The target is the HTH-type transcriptional repressor YtrA from Pirellulaceae.

Target sequence: MFFSIDPSGDVAIYEQIVRQVKLAVADGVLVGGQMVPSVRQLASDLAINPNTIARAYTELQSDLVLEPLRGRGMIVRRDAITRCTKARNSLVADAVRRAMADALSGGMTADDLRTIFELELAKQSGSSAPVASENGSDSASGGQSPSPDDSASGSSG

Starting binder: PPPRRGMTDEQWEAELERIAREAGDDLEAQAEAIDEIFEVYPEMKEQGASEELLSAFFRAMRPFINQ

Predicted starting complex, target first:
């Protein structure tokens, strides 16, 4: 795992480290039980004050993402992925909120914004727009459950 | 070593403060002290005083992380 640190950015260096660890766990780049570098090693590798690393690691431990391993330093907790997924979703939600605020203050209507989001979701999911994109007949209803009482499910080949 | 079970949270805090004080102002010594504080934490946790352990641990880290 490589850290990408911007010392001149708006985000404090220790927060950049905390964020990048949580994102790596959420994305499966770091897995439960995996070791992270010692404070000394990471401070040397990044040319960063070790106190900045200590602050990041202390926060990650307090957030139950990392835990110390006897005689080895810090490891990723096996249950960290749930917390890190929530953290990633919160960061993404904040970015979306800021983009929506900018769009609305720039004069975009809510309907225009919905249209843009639906088109981008279709594009990013790797499929063409939903087949029903030509008209908005989507009620909020999910799928009708098609599994009635007929439980002769069996092993039909 | 069996005596680890006899330490109170106050004794752990004093040990953590000793490690931090021995580092002084040298950054390399501080990095070593910080790593040592992290390595002591699992022994503190195995004694079962998790919230008080966390408080003592964060108190020992405070001089390093408030720069």
């Amino acid at each position: 795992m490589f850290f990408s640190i911007d010392p001149s950015g708006d985000v404090a260096i220790y927060e950049q480290i905390v964020r990048q660890v949580k994102l790596a766990v959420a994305d499966g780049v770091l897995v439960g039980g995996q070791m992270v570098p010692s404070v000394r090693q990471l401070a040397s590798d990044l040319a960063i004050n070790p106190n900045t690393i200590a602050r990041a690691y202390t926060e990650l431990q307090s957030d139950l993402v990392l835990e110390p391993l006897r005689g080895r330093g810090m490891i990723v907790r096996r249950d960290a992925i749930t917390r890190c997924t929530k953290a990633r979703n919160s960061l993404v939600a904040d970015a979306v909120r800021r983009a929506m605020a900018d769009a609305l203050s720039g004069g975009m209507t809510a309907d225009d914004l919905r249209t843009i989001f639906e088109l981008e979701l279709a594009k990013q999911s790797g499929s063409s727009a939903p087949v029903a994109s030509e008209n908005g007949s989507d009620s909020a209803s999910g799928g009708q459950s098609p599994s009635p009482d007929d439980s002769a499910s069996g092993s039909s080949g | 070593p069996p005596p680890r079970r006899g330490m109170t949270d106050e004794q752990w805090e004093a040990e953590l403060e000793r490690i931090a004080r021995e580092a002084g102002d040298d950054l390399e010594a501080q990095a070593e002290a910080i790593d040592e504080i992290f390595e002591v934490y699992p022994e503190m946790k195995e004694q079962g005083a998790s919230e008080e352990l966390l408080s003592a641990f964060f108190r020992a880290m405070r001089p390093f992380i408030n720069q």

None of these binders has been made or assayed; all structures and outcomes are computed predictions.

Q: In the binder's helix 2, E32 forms a salt bridge with target R40, while D35 hydrogen-bonds to the backbone of target V39 and R40. What does E32D+D35N do?

A: The candidate underperforms the starting design in silico and has no reliable docking position. Aspartate shortens the reach to R40, and asparagine removes a charge suited to backbone NH groups; either could matter. The starting design remains the baseline.

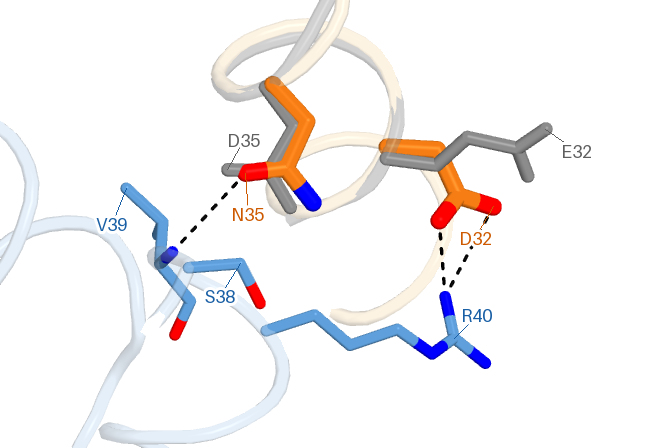
E32D+D35N beside target S38, V39 and R40, with old side chains gray, new ones orange and target residues blue. Here and below, any dashes link polar atoms that lie close in one sampled model; the text follows the consensus of the predictions, so the two can differ.

Q: Binder I34, in helix 2, rests against target V39, P50 and A54. How does I34Q fare?

A: It is a poorer predicted binder, and its placement is uncertain. This nonpolar patch probably offers a buried amide no partners.

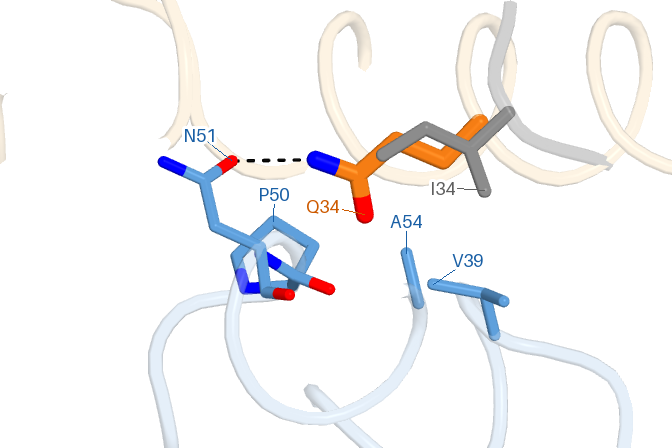
I34Q among target V39, P50, N51 and A54.

Q: Farther along helix 2, F38 touches target V39, Y57 and M74, and E46 pairs with target R70. What follows from F38Y+E46K?

A: Weaker binding is expected, with no dependable model of the complex. Lysine may repel R70, or the added hydroxyl may fit poorly; the effects cannot be separated.

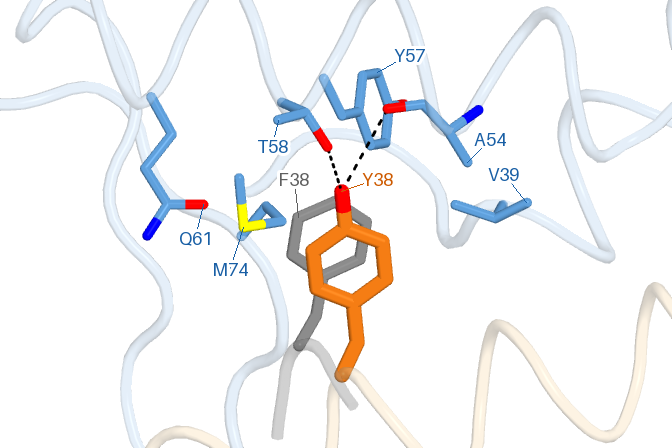
F38Y with target V39, Y57, Q61 and M74.

Q: Binder L27, early in helix 2, leans on target P50. What happens with L27D?

A: The candidate is about level by the score and is not kept. Aspartate still touches P50, and binder E43 gains a salt bridge to target R70. A hydrophobic side chain seems optional here.

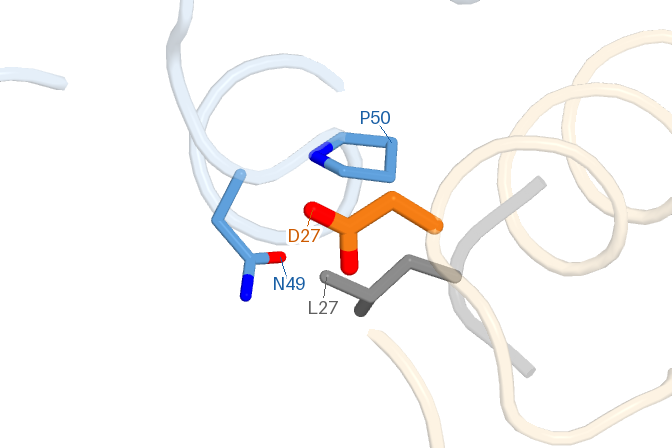
L27D next to target N49 and P50.

Q: Binder D35 holds the target backbone at V39 and R40, while F64 in helix 3 touches target N51 and hydrogen-bonds to it through its own backbone. How does D35N+F64P compare?

A: It is inferior by the score, without a trustworthy bound arrangement. Losing the D35 charge is again a suspect, although proline could also distort helix 3.

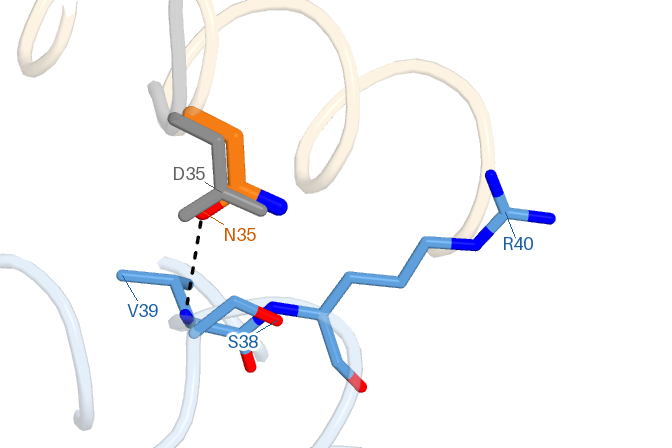
D35N facing target S38, V39 and R40.

Q: Binder A31, in helix 2, lies against target R40 and P50, and the terminal Q67 hydrogen-bonds to target N51. What about A31D+Q67G?

A: This candidate is expected to be a weaker binder, and where it sits is unclear. Aspartate may crowd the space alanine fills, while glycine gives up the glutamine side chain.

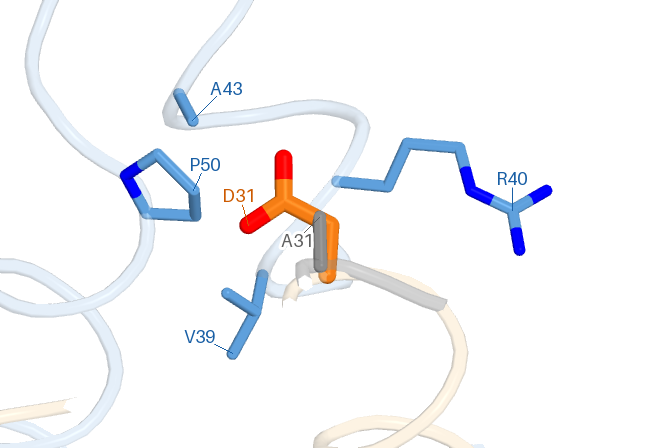
A31D laid onto the baseline's pose, near target V39, R40, A43 and P50.

Q: E46Y replaces the binder glutamate that pairs with target R70. What is the result?

A: It underperforms in silico, yielding no convincing complex. Tyrosine can stack against arginine, but here that probably cannot substitute for charge pairing.

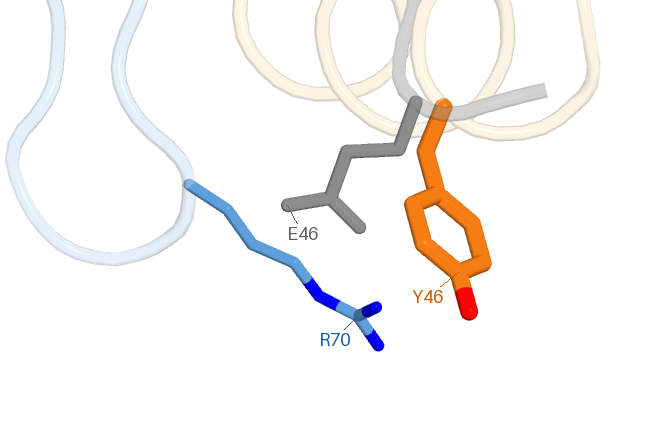
E46Y beside target R70.

Q: Binder A31 contacts target R40 and P50, and F58 in helix 3 contacts target T58. How does A31Q+F58Y do?

A: The result is a poorer predicted binder with no settled orientation. Both replacements tried at position 31 add bulk and polarity, suggesting a tight space, though neither is tested alone.

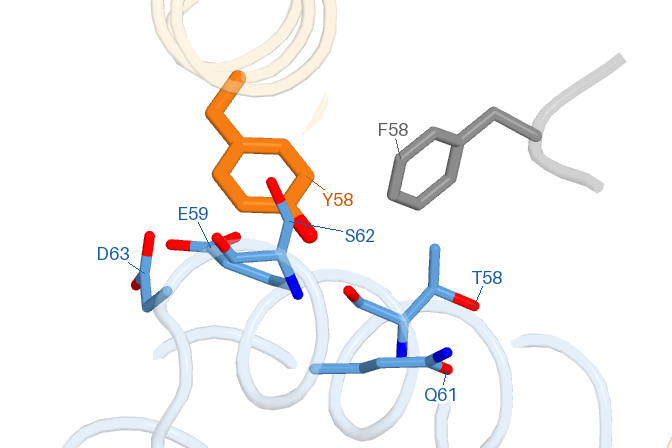
F58Y superimposed on the baseline's pose, near target T58, Q61 and S62.

Q: Binder E28, in helix 2, has no consistent target contact, while I65 in helix 3 meets target A54 and R55. What does E28D+I65V bring?

A: It outperforms the baseline in silico by a wide margin and takes its place. V65 keeps both contacts, D28 grazes target R40, and binder F64 loses its hydrogen bond to target N51. Smaller side chains may seat the helices better, but the contacts do not explain so large a gain.

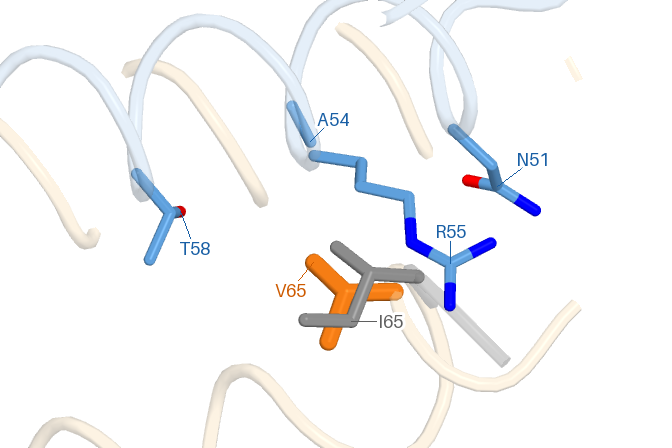
I65V with target N51, A54, R55 and T58.

Q: I34V makes the same trim where the binder meets target V39, P50 and A54. How does it fare?

A: Much weaker binding is expected, and the binder cannot be placed with confidence. Since glutamine also loses here, the patch appears to need both isoleucine's bulk and its nonpolar character.

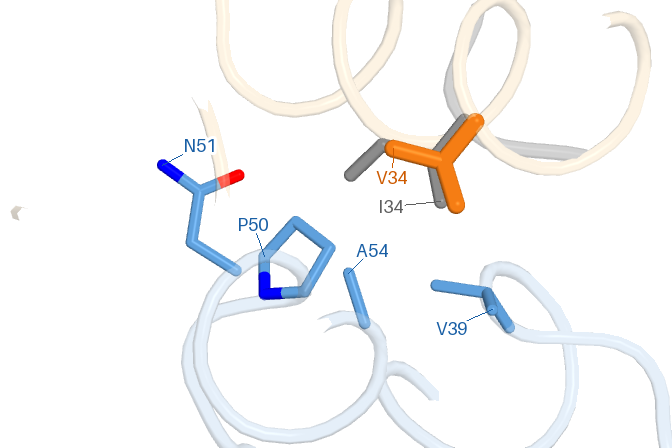
I34V against target V39, P50, N51 and A54.

Q: I34V+D35E pairs that trim with a longer acid where the binder holds the target backbone at V39 and R40. What happens?

A: The candidate is far inferior by the score, again with uncertain docking. Glutamate fails to rescue I34V, and its own effect remains unknown.

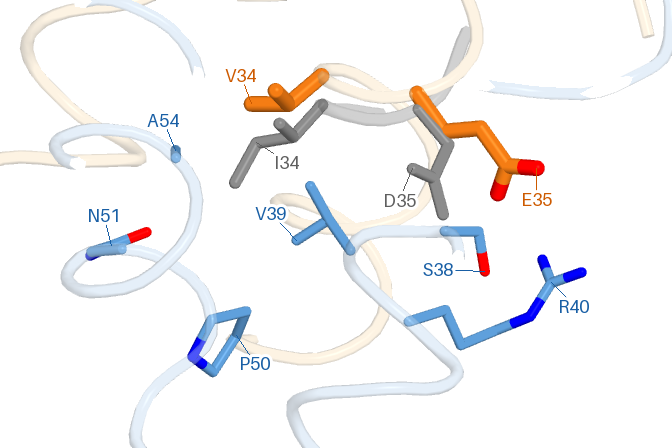
I34V+D35E laid onto the baseline's pose, with target S38, V39, R40, P50 and A54.

Q: Binder P42, within helix 2, touches target P68 and R70. What does P42A do?

A: It gives a better predicted binder and becomes the baseline. Alanine keeps those contacts and adds target L69. Binder P3 and E39 now reach R70, while binder F38 leaves target V39. Removing proline plausibly lets the helix settle more closely against this stretch.

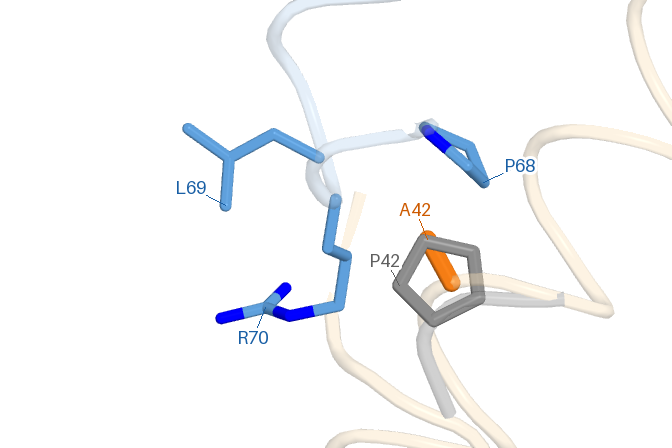
P42A alongside target P68, L69 and R70.

Q: Binder F38 now nestles against target Y57, P68 and M74. How does F38L compare?

A: It underperforms heavily in silico. Leucine retains only M74, and binder F64 loses touch with target N51. The broad aromatic ring seems necessary to span this surface.

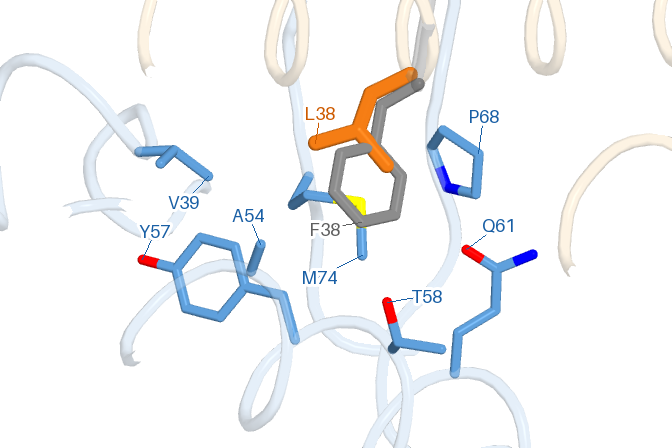
F38L amid target V39, Y57, P68 and M74.

Q: In helix 2, binder E32 pairs with target R40, while E39 touches target R70 and hydrogen-bonds to the backbone of G71. What comes of E32W+E39F?

A: It is a far poorer predicted binder. W32 touches R40 without a salt bridge, and F39 shifts to target R72 and G73. Binder F38 regains target V39, but binder P3 loses R70. The new packing apparently cannot repay the lost polar interactions.

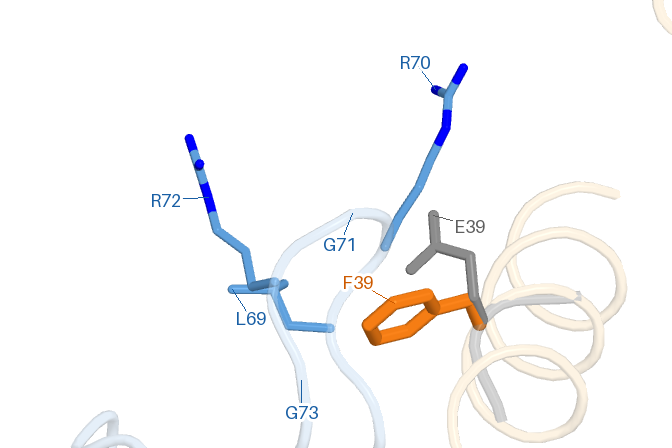
E39F by target L69, R70, G71, R72 and G73.

Q: Binder I37, in helix 2, makes no lasting target contact, and F58 rests on target T58. What is the effect of I37M+F58Y?

A: Superior by the score, it becomes the baseline. Y58 keeps T58 and hydrogen-bonds to target Q61, which binder F57 no longer touches. The hydroxyl may help, though M37, still without steady target contact, could act within the binder. A31Q now looks the likelier cause of the A31Q+F58Y loss.

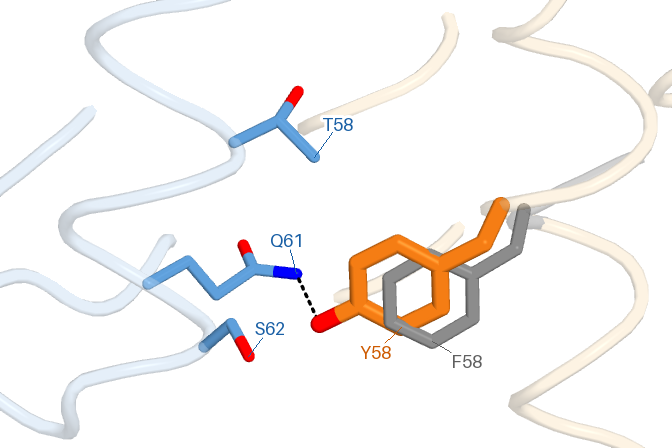
F58Y beside target T58, Q61 and S62.

Q: Binder L27 still touches target P50, and E32 still pairs with target R40. How does L27D+E32D fare?

A: Predicted binding is about unchanged, so the baseline stays. Both interactions survive, although binder F64 parts from target N51. The shorter acid seems adequate, pointing to D35N as the likelier problem in E32D+D35N.

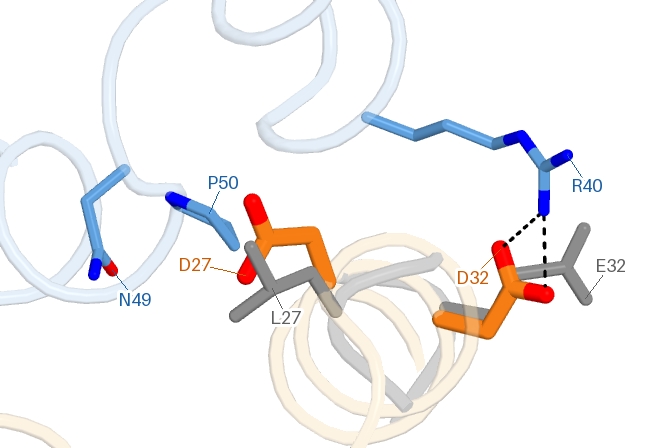
L27D+E32D with target R40, N49 and P50.

The best design carries E28D+I37M+P42A+F58Y+I65V and is expected to be a far stronger binder than the start.

Final binder: PPPRRGMTDEQWEAELERIAREAGDDLDAQAEAIDEMFEVYAEMKEQGASEELLSAFYRAMRPFVNQ

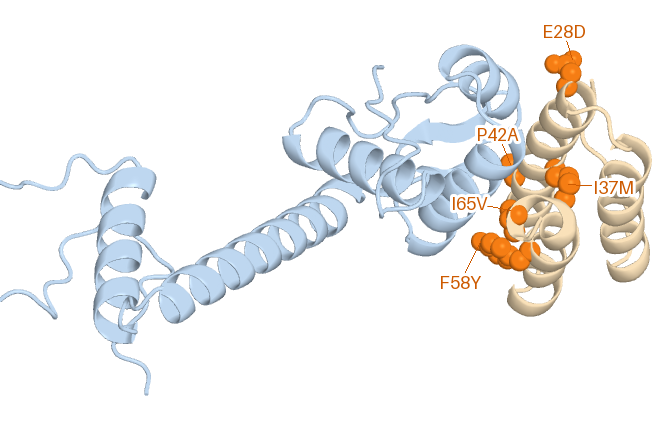
The final complex, with the target pale blue, the binder pale orange and side chains that differ from the start as orange spheres.

The predictions favor a hydrophobic center on the binder's helix 2: isoleucine at 34 against target V39, P50 and A54, and phenylalanine at 38 against target Y57, P68 and M74. Acids surround it, with binder D35 on the target backbone at V39 and R40, either acid at 32 for target R40, and binder E39 and E46 near target R70. Alanine suits binder position 42 and probably 31, while 27 accepts leucine or aspartate. On helix 3, the favored design places Y58 by target Q61 and V65 on target A54 and R55, though each arrives with a partner replacement.

The predictions argue against shrinking binder positions 34 or 38, making 34 polar, keeping proline at 42 or giving up the acid at 46. Less certainly, because the evidence comes from paired replacements, they also disfavor enlarging 31 or removing the charges at 32, 35 and 39.